User: The target is a response regulator receiver protein from an unclassified Candidatus Dadabacteria. Nothing here was tested at the bench: the structures and every effect on binding are a model's predictions. Residues are numbered sequentially along each chain.
Target sequence: MAGTNQYPKIIVVLDDLFFSSKIKEAAKSLDLNLEFTKNTNGLIQKLKSEKPSLIIFDLNSKACNPLESIKEIKSLPDLNNIPILGYLSHIQTDLKDEAVKAGCDLVLPRSKFSKDLKEILTKYLTQKGQYST
Starting antibody, VH and VL: VH: DVQLQESGPSLVKPSQTLSLTCSVTGDSIKNRRWSWIRKFPGNRLEYMGYVKNKDDTSYNPSLKSRISITRDTSKNQYYLDLNSVTTEDTATYYCANRLSEYWGQGTLVTVSA VL: DIVLTQSPATLSVTPGNSVSLSCRASQSVEVLLHWYQQKSHESPRLLIKYGETRASGIPSRFRGRGRGTRFRLSINSVETEDFGMYFCQQLLSSHSTFGGGTKLEIK

Predicted starting complex, target first:
Amino acid sequence: MAGTNQYPKIIVVLDDLFFSSKIKEAAKSLDLNLEFTKNTNGLIQKLKSEKPSLIIFDLNSKACNPLESIKEIKSLPDLNNIPILGYLSHIQTDLKDEAVKAGCDLVLPRSKFSKDLKEILTKYLTQKGQYST
Amino acid sequence: DVQLQESGPSLVKPSQTLSLTCSVTGDSIKNRRWSWIRKFPGNRLEYMGYVKNKDDTSYNPSLKSRISITRDTSKNQYYLDLNSVTTEDTATYYCANRLSEYWGQGTLVTVSA
Amino acid sequence: DIVLTQSPATLSVTPGNSVSLSCRASQSVEVLLHWYQQKSHESPRLLIKYGETRASGIPSRFRGRGRGTRFRLSINSVETEDFGMYFCQQLLSSHSTFGGGTKLEIK
């Protein structure tokens, strides 16, 4: 596979302006190609046409239906190898368990995601942006 | 493979404008940040700035009054203009992407009367 | 400006021995620090990105570590092709800066 022909793309599914601003700031310093969405209608079609290196979900977003989207993505053979990261309020252990069952590859407390944002993103630039796992 | 190549004069007189071109092949310059870096005699490297578009351009504060970095996406090229040069601007000039992963070969520019 | 201080300025070593080069930042650059090698008459070559990740094609004898303000580049069992200049660069700010370099030379 010639995976070096595409720039790393990250799709962020959230409806929280605070976190979208934080992620935009980190992305600018890392030259990341980011796309934000709060509407998951048509997400599967978008993923098939522009396969990202990472998808990030705000698991607390009711408007984004994150668990249903994660299950659908992971059910599709051409998309199920895309890494999915979710973040949530640190107290919601039931939601964390549901996200793992849905196929989320990494679930982080919101505080840790916010604190270590650039470090987390650089790991996906160095591993996933050039190689599939 | 991404390749960058500098071109322009090797000799510039003091007070003139130093103008260089970077030609990029193997990737489009659209939607990416592209930079100029220079190396002075004595092995000191200086990041001069980058361009992406009119709203996303950054210049080294020490050069901000004299530097312009622009692009032409139809030619897949970007440019350095450094005004009012002095002999202290003598250096090897490199083009590179903003994260400095890909570098041109470098071009020596001497500023001398 | 974020100042990067590299030490030592010159490091003399016999091939086969190992060395460690230091880069200290005047303020935290998190993990946003790259290391480069530059040989005479060549362009800089990226060795380590984001403090610890080897760039594509870089031999395993090159290892980076550090975060925040203190970073090190280790070269295990130096080879003759390793002699030259080594630079660190911070990428945290839009005004990126380089260290003054360490010259690695044959003893």
Trial 1 combines VH D56G, in CDR-H2, with VL E30R and L32S, both in CDR-L1. Do these mutations reduce how well the binder is predicted to hold onto the target?

Advisor: Yes, the predicted hold is reduced, and by a wide margin, so the starting design remains the incumbent. In it, VL E30 forms a salt bridge with target K118, L32 sits loosely near target L30, K118 and T122, and VH D56 lies near target K28. The model can't place the mutated residues with confidence. R30 would bring a positive charge to the positive K118, which probably hurts, but the three mutations can't be separated.

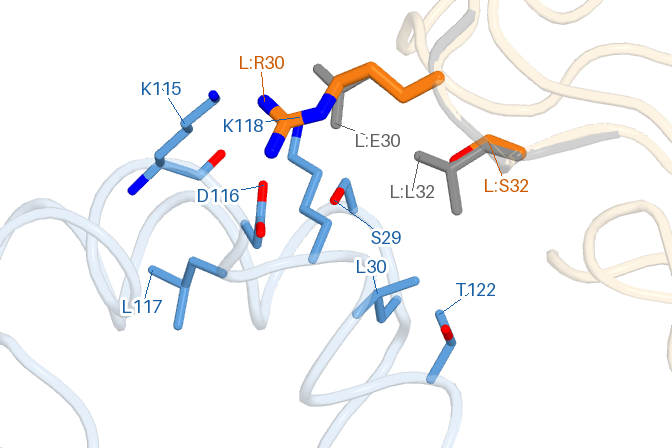
VL E30R and L32S, with old side chains gray, new ones orange and target residues, including S29, L30, K118 and T122, blue; the variant is laid onto the earlier design's pose. In every panel, a dashed line is a polar contact in that particular model; the text goes by what most predictions agree on, which may be fewer bonds.

User: Trial 2 starts from the same incumbent: VH Y50P in CDR-H2, with VL E30D and L32D in CDR-L1. If these were made, would predicted binding suffer?

Advisor: Yes, it would be expected to suffer badly, and the incumbent stays. VH Y50 has only a loose contact with target K28. D30 keeps the negative charge that E30 offers K118, but on a shorter side chain. D32 puts a charge where a greasy leucine sat near target L30, a plausible source of trouble. Again the model finds no trustworthy placement, so the blame can't be divided.

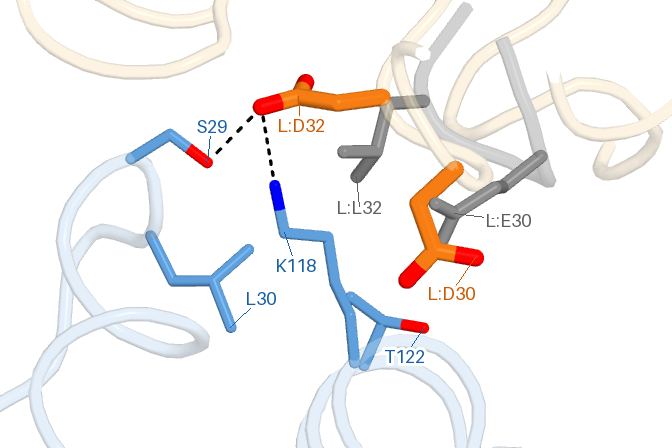
VL L32D and E30D beside target S29, L30, K118 and T122.

User: Trial 3 changes VH R98Y, in CDR-H3, and VL E52I and T53V, in CDR-L2. Would the binder be predicted to bind better or worse?

Advisor: Better, according to the model, and this design becomes the incumbent. VH R98 had a salt bridge with target D31 and a side-chain H-bond to the backbone of S29; Y98 keeps only packing against D31. The binder shifts, though, and VH R32 now forms a salt bridge with D31. VL E52 had no steady contact, whereas I52 packs against target Y131 and T133 and shares backbone H-bonds with S132. V53 keeps T53's packing on T126 and adds Y131. Greasy side chains probably suit the tyrosine, though the gain belongs to the trio.

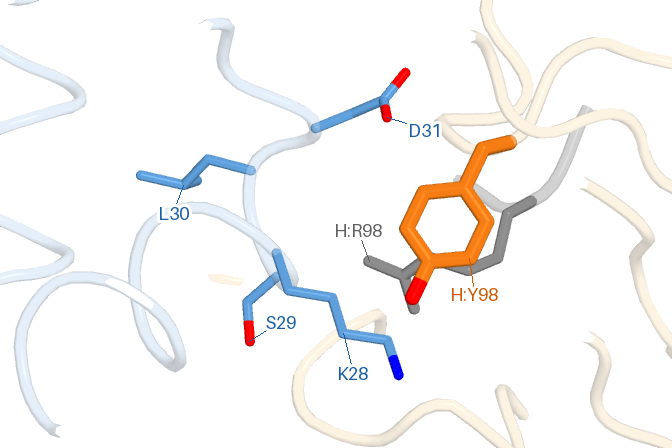
VH R98Y beside target K28, S29, L30 and D31.

User: Trial 4 applies VH E101A in CDR-H3, VL V31N in CDR-L1 and VL G51A in CDR-L2 to that new incumbent. Is predicted binding tightened or loosened?

Advisor: Loosened, by the model's reckoning, so the incumbent stands. VH position 101 and VL position 51 have no steady target contact before or after. VL N31 keeps V31's packing on target E119 and even adds an H-bond to T122. Elsewhere, VH R33 loses its salt bridge with D31, and VH D56 loses one with K28. Those lost charge pairs may explain the drop, but the contacts don't show which mutation disturbed them.

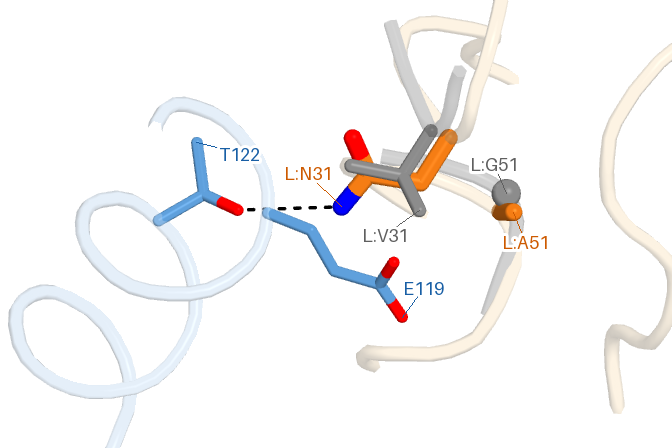
VL V31N and G51A, with target E119 and T122.

User: Trial 5 puts VH K54D, in CDR-H2, together with VL V31N, in CDR-L1, and VL L92Y, in CDR-L3. Do they reduce the predicted hold on the target?

Advisor: Yes, the modelled hold is much reduced, and the incumbent is kept. VH K54 makes no steady contact, VL V31 packs on target E119, and VL L92 packs on K118. None of the new residues is placed with confidence, and the incumbent's contacts don't explain so large a fall.

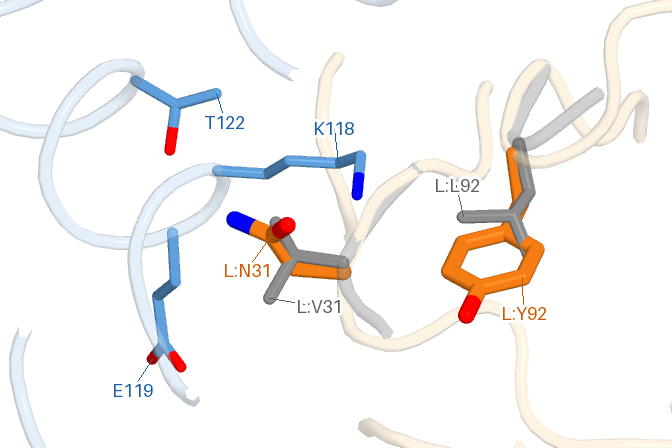
VL V31N and L92Y near target K118, E119 and T122, laid onto the earlier design's pose.

User: Trial 6 has VH L99I in CDR-H3, VL E30G in CDR-L1 and VL V53R in CDR-L2. Would predicted binding suffer?

Advisor: Yes, severe weakening is predicted, and the incumbent is unchanged. All three residues are in use: VH L99 packs on target L30 and D31, VL E30 pairs with K118, and VL V53 packs on T126 and Y131. Glycine has no side chain with which to replace the E30 salt bridge, a likely part of the loss. The other two mutations may contribute as well.

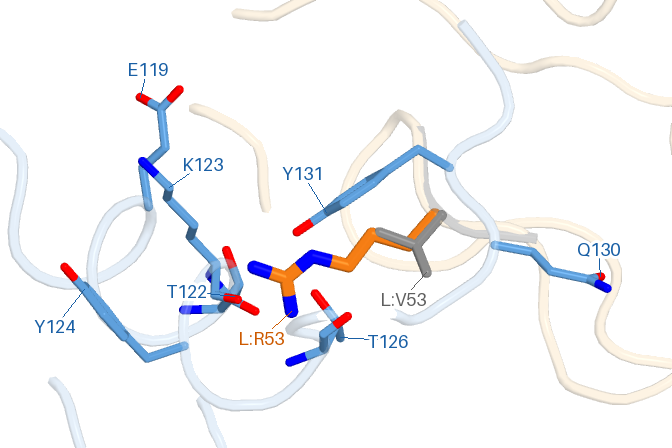
VL V53R among target residues including T122, T126, Q130 and Y131, laid onto the earlier design's pose.

User: Trial 7 is all in VL: V31N in CDR-L1, with L92Y and S96R in CDR-L3. Would the binder be expected to bind better or worse?

Advisor: Better, on the model's ranking, and it becomes the incumbent. N31 keeps the packing on target E119 and adds an H-bond to T122. Y92 still packs on K118, now with a backbone H-bond to it as well. S96 touched nothing steadily, while R96 H-bonds through its side chain to the backbone of S29, probably thanks to its longer reach. VL E30 gives up its salt bridge with K118, evidently a bearable loss here. Since V31N and L92Y were also in trial 5, suspicion there falls on VH K54D, although S96R differs too.

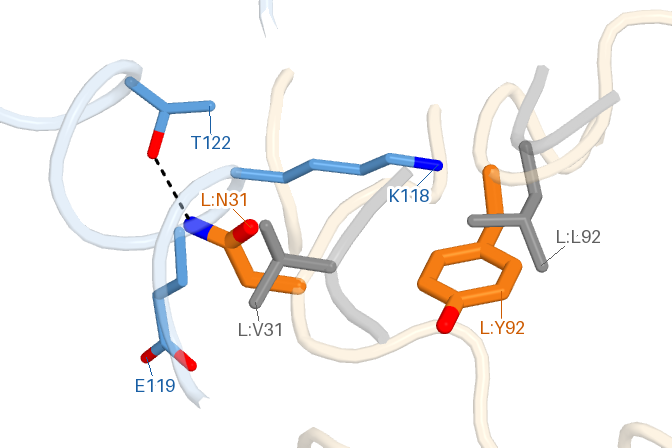
VL L92Y and V31N beside target K118, E119 and T122.

User: Trial 8 builds on that with VH N31S in CDR-H1, VL E30Q in CDR-L1 and VL A55E in CDR-L2. Is predicted binding tightened or loosened?

Advisor: Tightened, the model suggests, and the incumbent changes again. VL E30 had come to lie close to target E119, a like charge. Q30 is neutral, which probably eases that clash, and its side chain H-bonds to the backbone of both K115 and E119. VH S31 keeps N31's backbone H-bond to target Y7 and now packs on it too. VL A55 was only loosely near Q130, and E55 gains no steady contact. The three shares of the gain remain unknown.

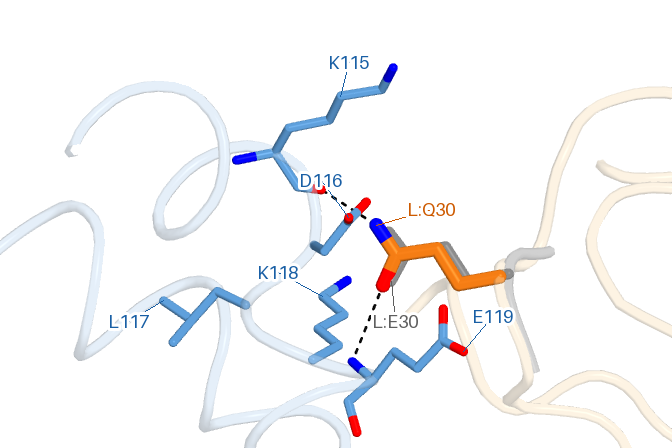
VL E30Q beside target K115, D116, L117, K118 and E119.

User: Trial 9 tries VH D56N in CDR-H2, VH L99I in CDR-H3 and VL N31Y in CDR-L1. Do they reduce the predicted hold?

Advisor: Yes, the hold is predicted to weaken, so the incumbent remains. VH D56 had a salt bridge with target K28; N56, with no charge to offer, has no steady contact, which is a likely cost. VH I99 loses L99's packing on L30. VL Y31 still packs on E119 but drops the H-bond to T122. VH R33 also loses its contacts with D31, so several losses coincide.

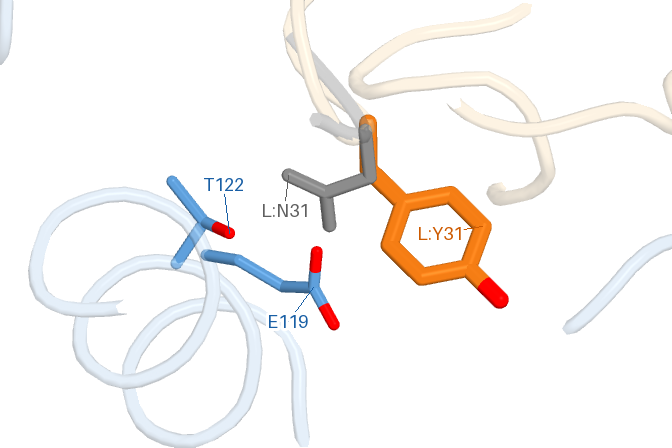
VL N31Y beside target E119 and T122.

User: Trial 10 makes VH N53S in CDR-H2, VH S100P in CDR-H3 and VL G51A in CDR-L2. If these were made, would predicted binding suffer?

Advisor: No, it should hold about steady, and the incumbent is retained. None of the three positions has a steady target contact before or after, which fits the flat result. Small gains elsewhere, such as VL R67 packing on target E119, don't lift the prediction.

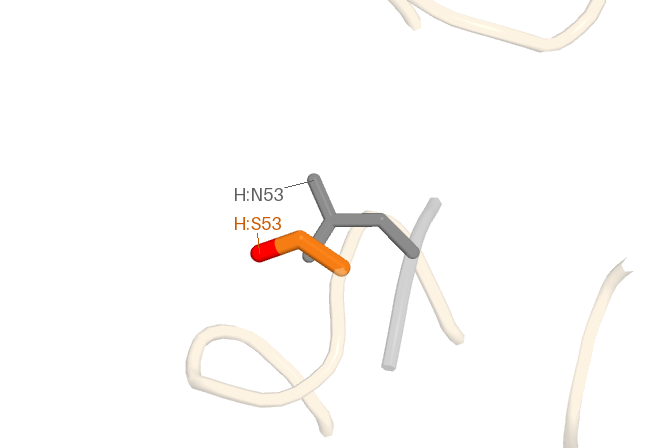
VH N53S, with no target residue close enough to be drawn.

User: Trial 11 takes VH S31N in CDR-H1, VL N31V in CDR-L1 and VL V53R in CDR-L2. Would binding be predicted to be better or worse?

Advisor: Worse, apparently, in the model's view, and the incumbent stays. The first two mutations restore starting residues. VH N31 loses both contacts with target Y7. VL V31 keeps E119 but not the H-bond to T122, which valine's nonpolar side chain can't make. VL R53 exchanges V53's packing on T126, G129 and Y131 for an H-bond to the backbone of T122. The losses can't be weighed separately.

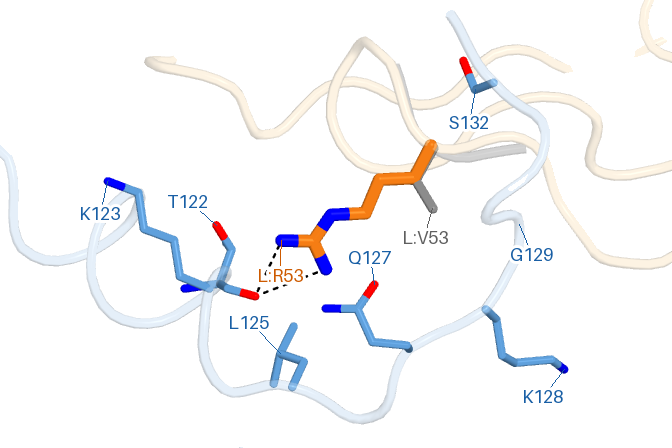
VL V53R among target residues including T122, L125, G129 and S132.

User: Trial 12 sets VH K52F and S58D, both in CDR-H2, alongside VL H95N in CDR-L3. Is predicted binding tightened or loosened?

Advisor: Seemingly neither; the model ranks it about level, and the incumbent is kept. All three positions lack steady target contacts before and after, so even these marked changes of character have little to act on. VL Y50 gains some packing on target L125, without visible benefit.

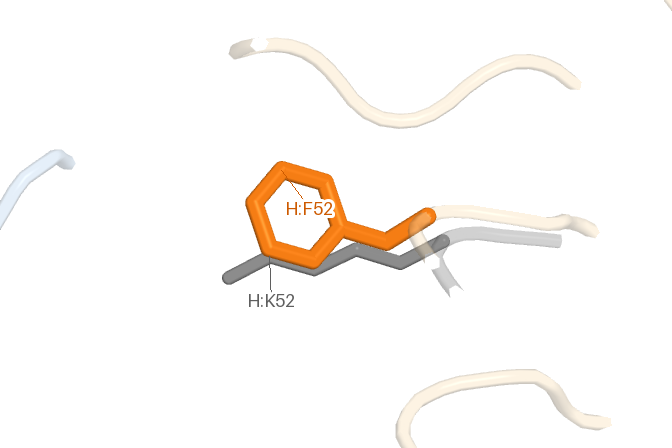
VH K52F, with no target residue close enough to be drawn.

User: Trial 13 replaces two CDR-H1 arginines, VH R32I and R33F, and adds VL V53S in CDR-L2. Do these reduce the predicted hold?

Advisor: Yes, very strongly, by the model's estimate, and the incumbent stands. Both arginines form salt bridges with target D31; R32 also packs on Y7, and R33 on K28. Neither isoleucine nor phenylalanine carries a charge to answer D31, the likeliest reason for the fall. Serine would also offer less greasy surface than V53 to T126 and Y131.

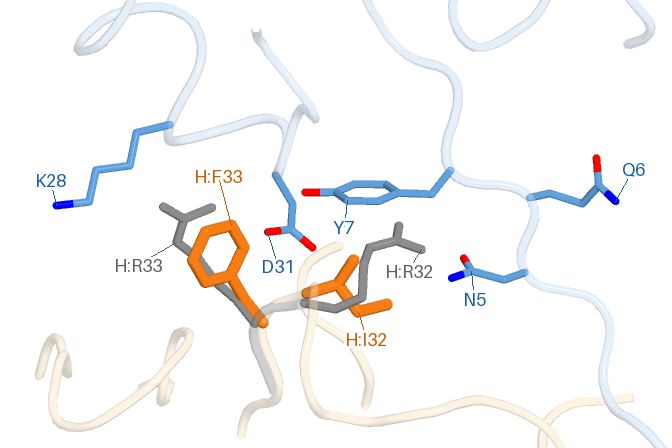
VH R32I and R33F near target Y7, K28 and D31, laid onto the earlier design's pose.

User: Trial 14 combines VH D27E in CDR-H1, VH Y50L in CDR-H2 and VL L91D in CDR-L3. Would predicted binding suffer?

Advisor: Yes, a large loss is predicted, and the incumbent is unchanged. Yet the original residues have only loose contacts: VH D27 near target N5, VH Y50 near K28, and VL L91 near S29. Those contacts don't explain the size of the drop, and the model gives no reliable placement for the replacements.

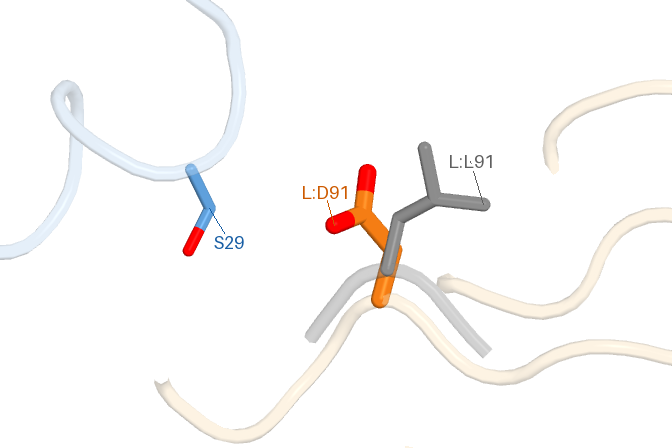
VL L91D near target S29, laid onto the earlier design's pose.

User: Trial 15 brings VH D56Y in CDR-H2, VH Y98L in CDR-H3 and VL I52R in CDR-L2. Would the binder be predicted to bind better or worse?

Advisor: Worse, the model indicates, so the incumbent holds its place. VH Y56 is only loosely near target K28 and lacks the negative charge behind D56's salt bridge, a probable cost. VH L98 still packs on D31 but loses S29. VL R52 keeps I52's contacts with Y131 and S132, so its contacts give no clear reason for the decline.

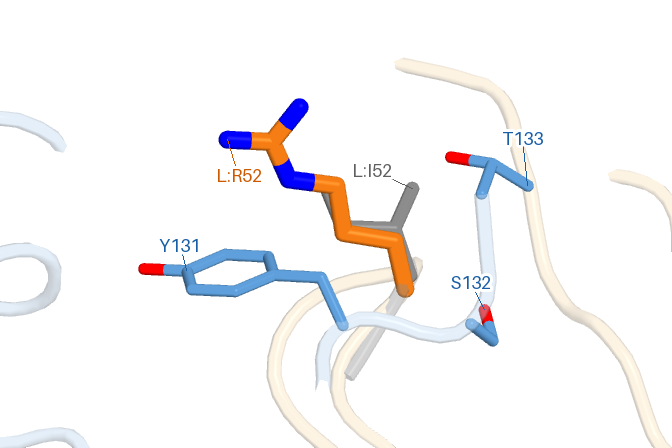
VL I52R beside target Y131, S132 and T133.

User: Which design is the best overall, and what does this target want from a binder?

Advisor: The best is the incumbent set in trial 8, predicted to bind far better than the start, with moderate confidence in its modelled interface. It carries VH N31S and R98Y, and VL E30Q, V31N, E52I, T53V, A55E, L92Y and S96R.
Final antibody, VH and VL: VH: DVQLQESGPSLVKPSQTLSLTCSVTGDSIKSRRWSWIRKFPGNRLEYMGYVKNKDDTSYNPSLKSRISITRDTSKNQYYLDLNSVTTEDTATYYCANYLSEYWGQGTLVTVSA VL: DIVLTQSPATLSVTPGNSVSLSCRASQSVQNLLHWYQQKSHESPRLLIKYGIVRESGIPSRFRGRGRGTRFRLSINSVETEDFGMYFCQQLYSSHRTFGGGTKLEIK

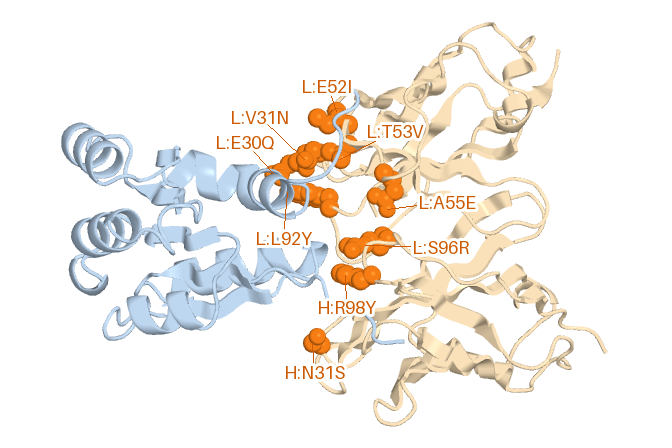
The whole final complex, target pale blue and binder pale orange, with side chains that differ from the start as orange spheres.

On the VH side, the predictions favor positive charge facing target D31, supplied by R32 and R33, and negative charge facing K28, supplied by D56. Glycine, asparagine and tyrosine at 56 all appear in losing trials, though always in company. Y98 and L99 look worth keeping: leucine at 98 and isoleucine at 99 occur only in losing sets.

On the VL side, a neutral, H-bonding Q30 suits the mixed charges around K115 to E119, while N31 can reach T122. L32 should probably stay greasy. I52 and V53 cover the T126 to Y131 stretch; V53 has the stronger case, since R52 keeps the same main contacts. Y92 and R96 add holds on K118 and S29.

The main things to avoid are stripping the charges that face D31 and K28, and placing like charges beside K118 or E119. VH Y50 and K54 also call for caution, for reasons the contacts don't reveal. VH 52, 53, 58 and 100 and VL 51 and 95 seem freer to vary, but changing them brings no predicted gain.